# Mutating a nanobody against flagellar protein FlbD

The target was flagellar protein FlbD from Spirochaetota, possibly a single domain of it.

Target sequence: MIELNKLNGNVIFVNPHLIETIEPGSDTRINFFTGKTMIVKNTLEEVLEKIVEYRRKLGQNSQEL

Starting nanobody, numbered sequentially along the chain: EVQLQASGGGLVQPGGSLRLSCAASGITSSYYQLSWYRQAPGKQREVVATISSSGKTYYQDSVEGRFTISRDMAKNTVYLQMNSLKPEDTAVYFCNALIATGRLTDYWGQGTQVTVSS

Predicted complex (target, then binder):
Amino acid sequence: MIELNKLNGNVIFVNPHLIETIEPGSDTRINFFTGKTMIVKNTLEEVLEKIVEYRRKLGQNSQEL
Amino acid sequence: EVQLQASGGGLVQPGGSLRLSCAASGITSSYYQLSWYRQAPGKQREVVATISSSGKTYYQDSVEGRFTISRDMAKNTVYLQMNSLKPEDTAVYFCNALIATGRLTDYWGQGTQVTVSS
Repeated sequence: MIELNKLNGNVIFVNPHLIETIEPGSDTRINFFTGKTMIVKNTLEEVLEKIVEYRRKLGQNSQEL
Repeated sequence: EVQLQASGGGLVQPGGSLRLSCAASGITSSYYQLSWYRQAPGKQREVVATISSSGKTYYQDSVEGRFTISRDMAKNTVYLQMNSLKPEDTAVYFCNALIATGRLTDYWGQGTQVTVSS
């Protein structure tokens, strides 16, 4: 899960495997493979950075689940 | 069509150094992350180092201070300088591009073997 911020400042957690497209602009629009759409105040670059940060943490904290 | 070609692996002694190269072509987006991953036998592939399209760099804790990711924009090439190598760094190393042009997509290069052994 990655942590993003909605326009109202509320924190949301997003599964990066479900992200289909990310559209930059004054706000960032995320479209999911489920058909769901959300708008976040994080930039596209920040979303990409958080996705790779998630992958780094997952590899460092190997888990048996 | 995005293509990545990794090279530079080899056999080195503990404490030695290697420099990996990844030639990247076909990237047309301004929004991407370039990373080196590694996979040791019997283990999951893990991200080692990342450089963003704006030039920010990030490292796995176990390699920070020893490895340096960089790029040459003119050559479209990403490098991983690996210093103070340890046996636990033994793995196949892969370069990857995470690109947000259209569908968010990972592109993978062929692996290059790094072996650290006396």

All structures and binding outcomes here were computed, and none was measured.

## Round 1: A100Y

The A100Y variant, built from the starting design, was predicted to be a far weaker binder. In the nanobody's CDR3, A100 had rested against the target's L44 and L48. With tyrosine there, no reliable binding pose emerged. A space suited to a methyl group probably could not take an aromatic ring, and the starting design remained the incumbent.

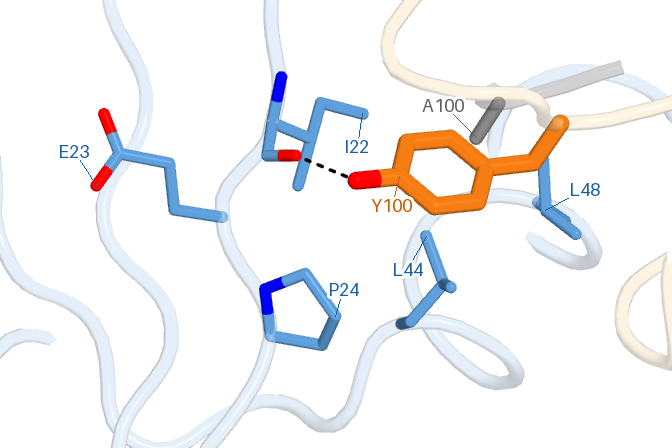
A100Y near target I22, E23, P24, L44 and L48, with the old side chain gray, the new one orange and target residues blue. These views use one predicted model apiece and draw its polar contacts as dashes; a bond that most other predictions lack is treated as absent in the text.

## Round 2: Q33I

For Q33I, the predicted call was improved binding over the incumbent. In CDR1, isoleucine touched the same target residues as glutamine had: L48, E49 and V52. The likely benefit was chemical, since a branched hydrocarbon suits leucine and valine neighbors better than a polar amide does. Binder S52 also settled against target E45, while binder Y58 left target R56. Q33I was carried forward.

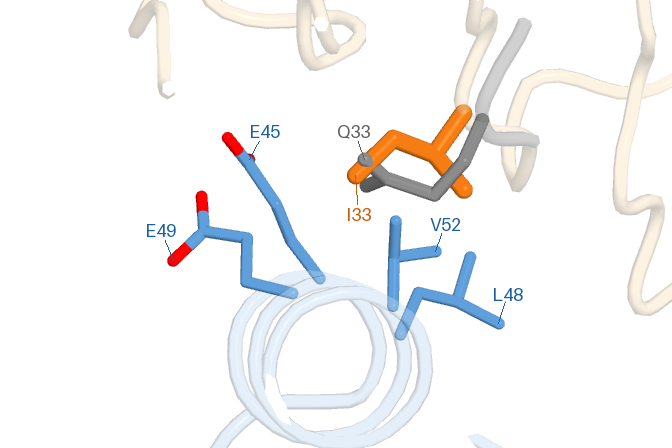
Q33I with target E45, L48, E49 and V52.

## Round 3: S53L/T101G

After S53L/T101G, the nanobody was predicted to hold the target more tightly than the incumbent did. CDR2 position 53 only grazed target E45, before and after. In CDR3, T101 had made no lasting contact, but G101 and its neighbor G102 now hydrogen-bonded to target I22, backbone to backbone. Binder A100 moved from target L44 to I22, and binder L98 reached target R55, though binder R103 left target F33.

Glycine's flexibility may have let the loop lie along the target strand, but this round could not separate the mutations. Both were kept.

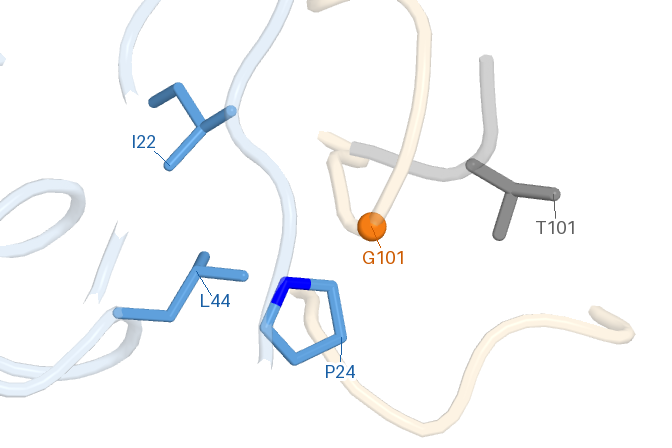
T101G with target I22, P24 and L44.

## Round 4: L98N/R103N

With L98N/R103N applied, predicted binding fell far below the incumbent's. In CDR3, L98 had leaned on the target's L48, I51 and R55, and R103 had formed a salt bridge with target E20. The variant could not be placed with any confidence. Asparagine offers neither leucine's greasy surface nor arginine's charge, so either change could have been responsible. The pair was dropped.

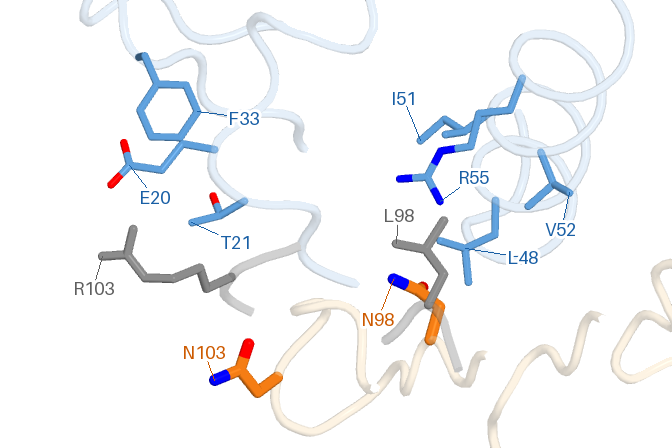
L98N/R103N laid onto the earlier design's pose, with target E20, T21, F33, L48, I51, V52 and R55.

## Round 5: Y31F/G101N

By the model's reckoning, Y31F/G101N was a weaker binder than the incumbent. In CDR1, F31 preserved the tyrosine's contacts with target P24 and L44. In CDR3, however, N101 had no stable partner, and the backbone bonds from binder positions 101 and 102 to target I22 disappeared. Binder A100 slid back to target L44, much as when position 101 was threonine. That pointed toward the loss of glycine, without clearing Y31F. Neither was kept.

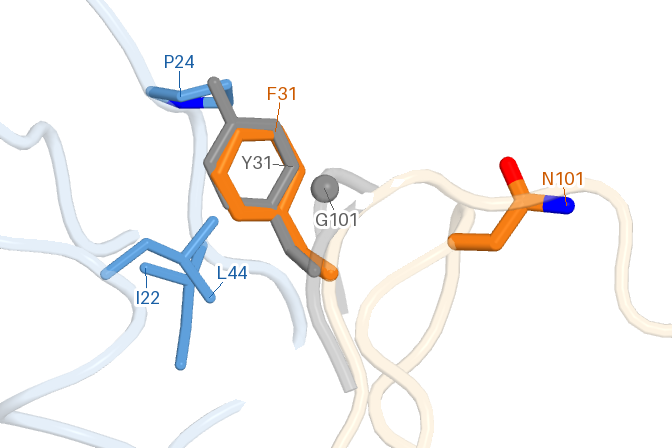
Y31F/G101N with target I22, P24 and L44.

## Round 6: T50F/L53S

Built from the incumbent, the T50F/L53S variant came out as the stronger predicted binder. In CDR2, T50 had touched target V52, and the larger F50 covered both V52 and E53. The restored S53 sat against target E45, which leucine had only brushed. Binder E46 and the backbone of binder Y59 gained hydrogen bonds to target Q63 and R56, respectively, while binder S52 and S54 lost theirs to the target's glutamates.

The ring plausibly covered more of the helix, although the reversion may have helped too. The new incumbent carried Q33I/T50F/T101G.

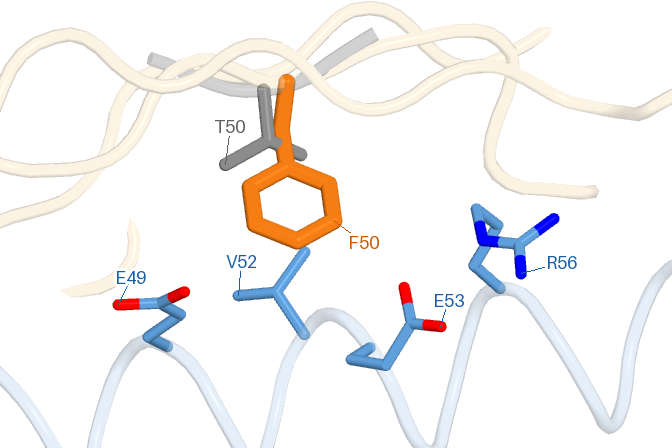
T50F with target E49, V52, E53 and R56.

## Round 7: A100L

The computed verdict on A100L was much weaker binding than the incumbent's. Alanine had fitted against target I22 and L48, whereas leucine touched I22 and L44. Binder G101 lost its backbone bond to target I22, and binder Y31 came away from target P24. Together with A100Y, this suggested that bulk at this position crowds the loop even when the side chain is hydrophobic. Alanine stayed.

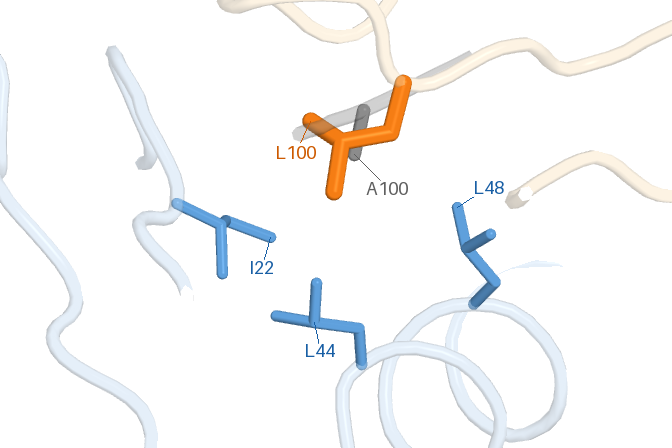
A100L with target I22, L44 and L48.

## Round 8: I33F/L98I

After I33F/L98I, the modelled grip on the target was far looser than the incumbent's. F33 retained the CDR1 contacts with target L48, E49 and V52. In CDR3, I98 kept target L48 but no longer reached I51 or R55. Isoleucine branches closer to the backbone than leucine, which may have spoiled the fit, though the larger ring at 33 could also have contributed. Both were discarded.

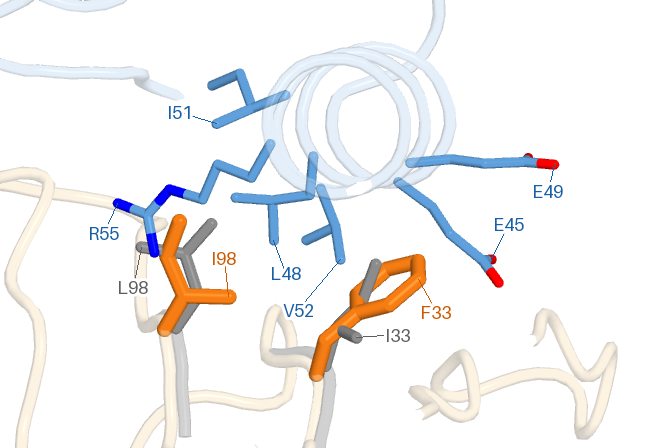
I33F/L98I with target E45, L48, E49, I51, V52 and R55.

## Round 9: Y58R/G101S

Y58R/G101S was expected to weaken binding relative to the incumbent. In CDR2, Y58 had hydrogen-bonded to target E49 and lain against E49 and E53. Despite its complementary charge, arginine only skimmed target E53 and R56. Meanwhile, S101 lost glycine's backbone bond to target I22. New polar contacts, including a salt bridge from binder K56 to target E49, apparently did not compensate. The incumbent stood.

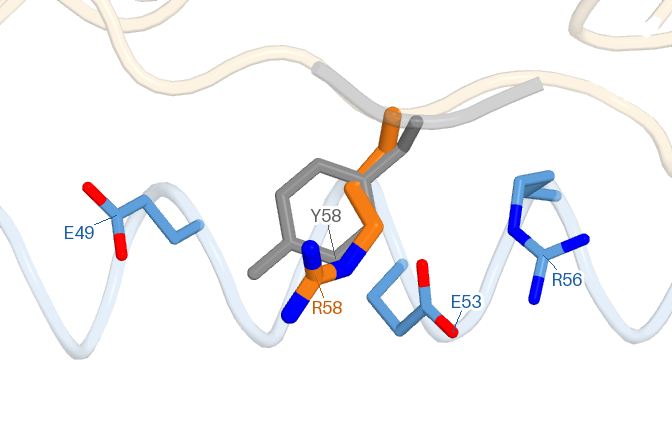
Y58R with target E49, E53 and R56.

## Round 10: S35G/N96K

The model rated S35G/N96K a far weaker binder than the incumbent. Binder S35 in CDR1 and N96 in CDR3 had made only glancing contact with target V52 and R55, respectively. G35 had no steady contact, and K96 put a positive charge beside target R55. The framework's Y37 and V47 both lost hold of that arginine. Repulsion was a plausible cause, although glycine might also have loosened the nanobody's strand. Neither mutation was retained.

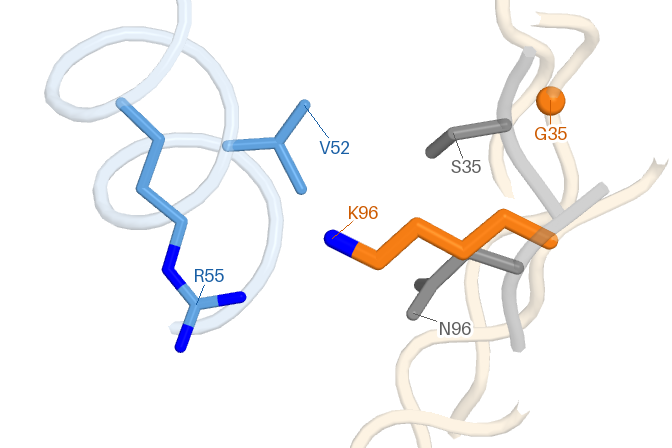
S35G/N96K with target V52 and R55.

## Round 11: L104R

Made from the incumbent, the L104R variant was much the weaker binder in the prediction. In CDR3, L104 had nestled among target I19, I22 and I51 while its backbone bonded to that of target E20. Arginine made only faint contact with target E20 and T21, and the whole pose shifted. A charged group was probably a poor match for that cluster of isoleucines. Leucine was retained.

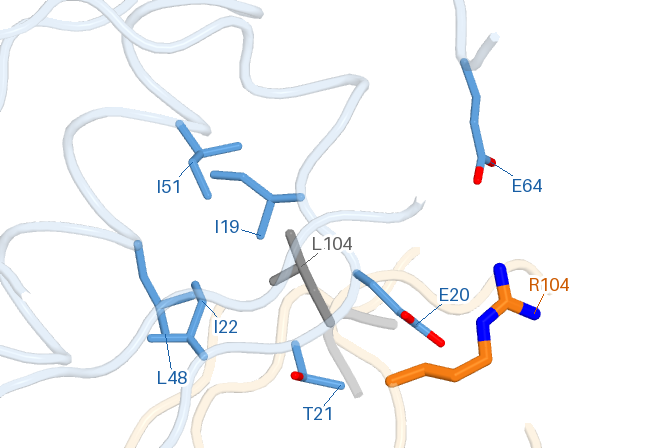
L104R with target I19, E20, T21, I22, L48, I51 and E64.

## Round 12: G101L/R103Y

For G101L/R103Y, the predicted call was weaker binding than the incumbent's. Like threonine, asparagine and serine before it, L101 lacked the backbone bond to target I22. Y103 lay against target E20 and T21 but gave up the salt bridge to E20, and binder L104 lost target I51. The blame could not be divided between these CDR3 mutations, and both were dropped.

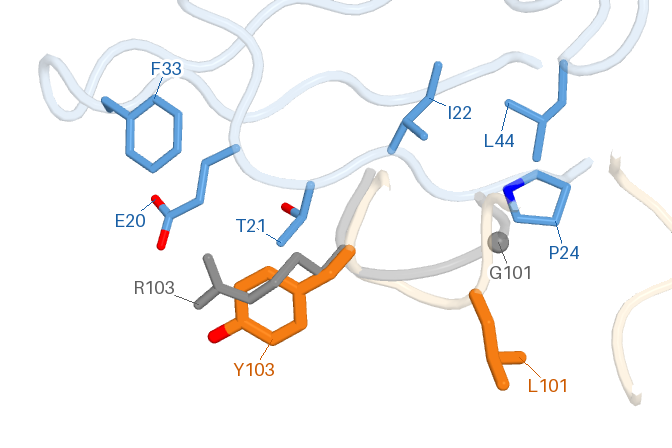
G101L/R103Y with target E20, T21, I22, P24, F33 and L44.

## Round 13: Y31V

After Y31V, the nanobody was predicted to hold on more loosely than the incumbent. The CDR1 tyrosine had spanned target P24, L44 and E45. Valine kept the last two but fell short of P24, and binder A100 lost target L48. Binder S52 and S54 gained hydrogen bonds to target E45, yet the ring's reach seemed to matter more. Tyrosine stayed.

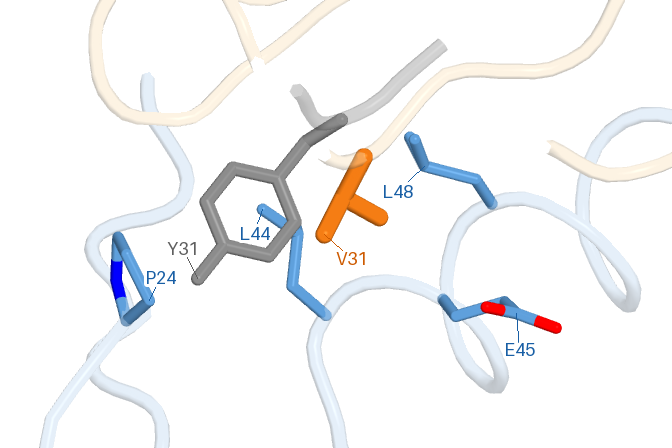
Y31V with target P24, L44, E45 and L48.

## Round 14: S52T/L98M

With S52T/L98M in place, binding was expected to weaken against the incumbent. In CDR2, T52 kept serine's contact with target E49 and added a hydrogen bond to target E45, while binder Y31 and S53 lost their contacts with that glutamate. In CDR3, M98 held target L48 and I51 but traded R55 for V52. These exchanges did not clearly explain the decline. Neither mutation was kept.

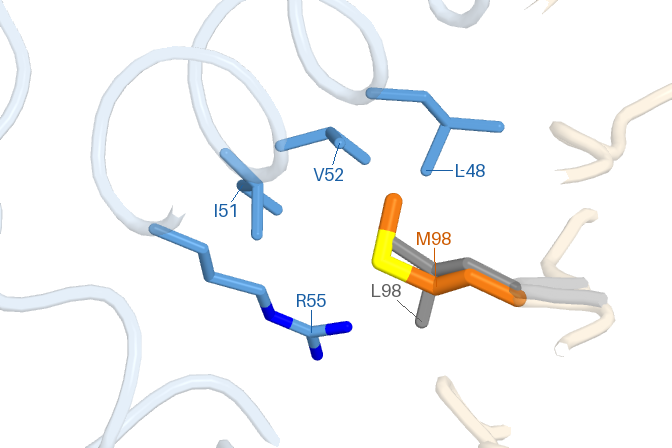
L98M with target L48, I51, V52 and R55.

## Round 15: Y31H/I33V

By the model's estimate, Y31H/I33V bound far more weakly than the incumbent. H31 stayed against target L44 and hydrogen-bonded to E45, but lost P24. The shorter V33 kept target L48 and V52 but lost E49. Binder A100 also left target I22. Shrinking both CDR1 side chains may have left the interface underfilled, and the pair was rejected.

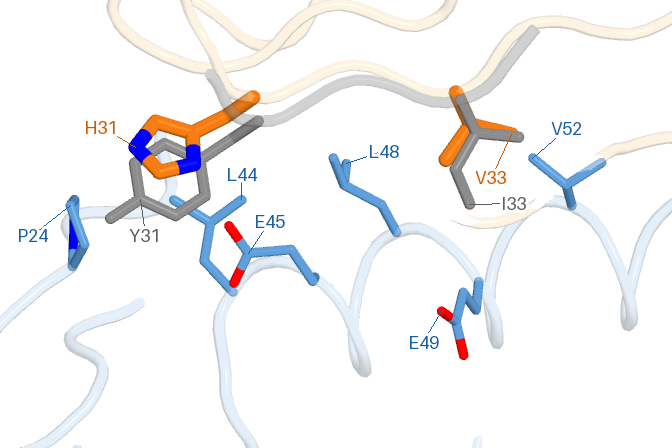
Y31H/I33V with target P24, L44, E45, L48, E49 and V52.

## Round 16: Y31H/S52R

The Y31H/S52R variant, again built from the incumbent, was the weaker predicted binder. This time H31 retained target P24 and L44 alongside its hydrogen bond to E45, so histidine did not necessarily forfeit the proline. In CDR2, R52 turned serine's simple contact with target E49 into a salt bridge, but binder Y58 lost its hold on E49. The arginine may merely have displaced a useful partner, though histidine's share remained unknown. The incumbent stood.

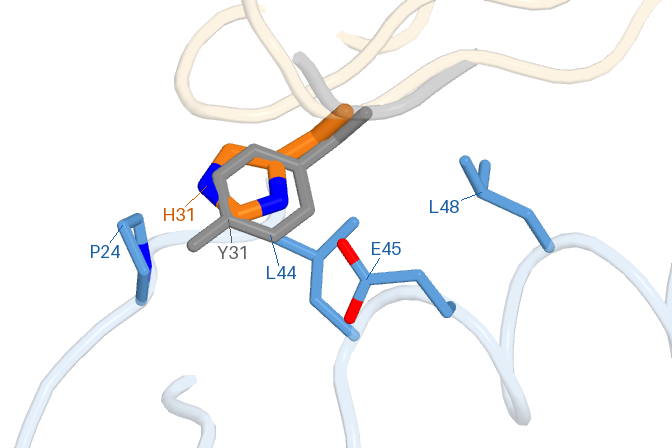
Y31H with target P24, L44, E45 and L48.

## Round 17: D106L

The computed call for D106L was binding far below the incumbent's. In CDR3, D106 had formed a salt bridge with target R55. Leucine still touched the arginine but could not balance its charge, and binder Y37 lost its hydrogen bond to it as well. As N96K had hinted, the charge around target R55 appeared to matter. Aspartate stayed.

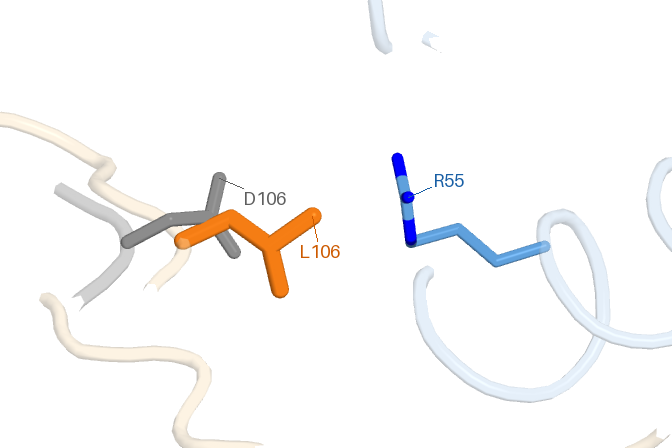
D106L with target R55.

## The final design

The best design was Q33I/T50F/T101G, from round 6. It was predicted to bind far better than the starting nanobody, with a confidently modelled interface.

Final sequence: EVQLQASGGGLVQPGGSLRLSCAASGITSSYYILSWYRQAPGKQREVVAFISSSGKTYYQDSVEGRFTISRDMAKNTVYLQMNSLKPEDTAVYFCNALIAGGRLTDYWGQGTQVTVSS

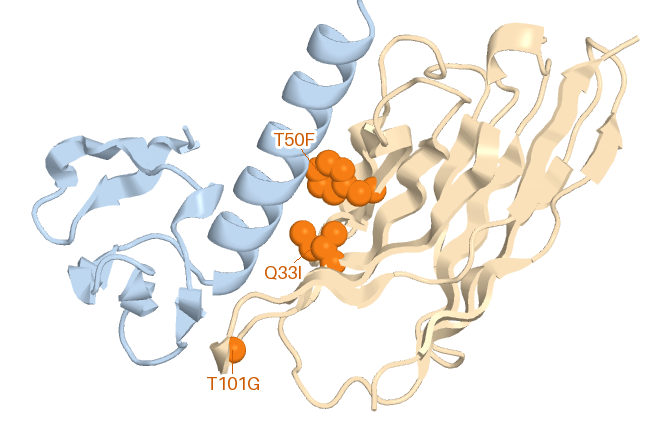
The final complex, with the target pale blue, the binder pale orange and side chains that differ from the start as orange spheres.

## What FlbD wants from a binder

The predictions favored well-fitted hydrophobic side chains along the target's helix: binder I33 against L48 and V52, binder F50 over V52 and E53, and binder L98 against L48, I51 and R55. They also favored a tyrosine at binder position 31 that reached target P24. The evidence for F50 and L98 came only from paired mutations.

Along the target's strand, the preferred CDR3 had a small A100, a flexible G101 that bonded with G102 to the backbone of target I22, and a hydrophobic L104 among target I19, I22 and I51. Among polar contacts, the clearest case was binder D106 paired with target R55. Binder R103 with target E20 and binder Y58 with target E49 also looked worth keeping, though neither was tested alone.

The predictions argued against bulk at binder position 100, charge at 104, loss of the acid at 106 and, less directly, a side chain at 101 or a positive charge beside target R55. Extra hydrogen bonds or salt bridges to target E45 and E49 repeatedly appeared in variants with weaker predicted binding, so they looked like a poor trade for close packing and backbone pairing.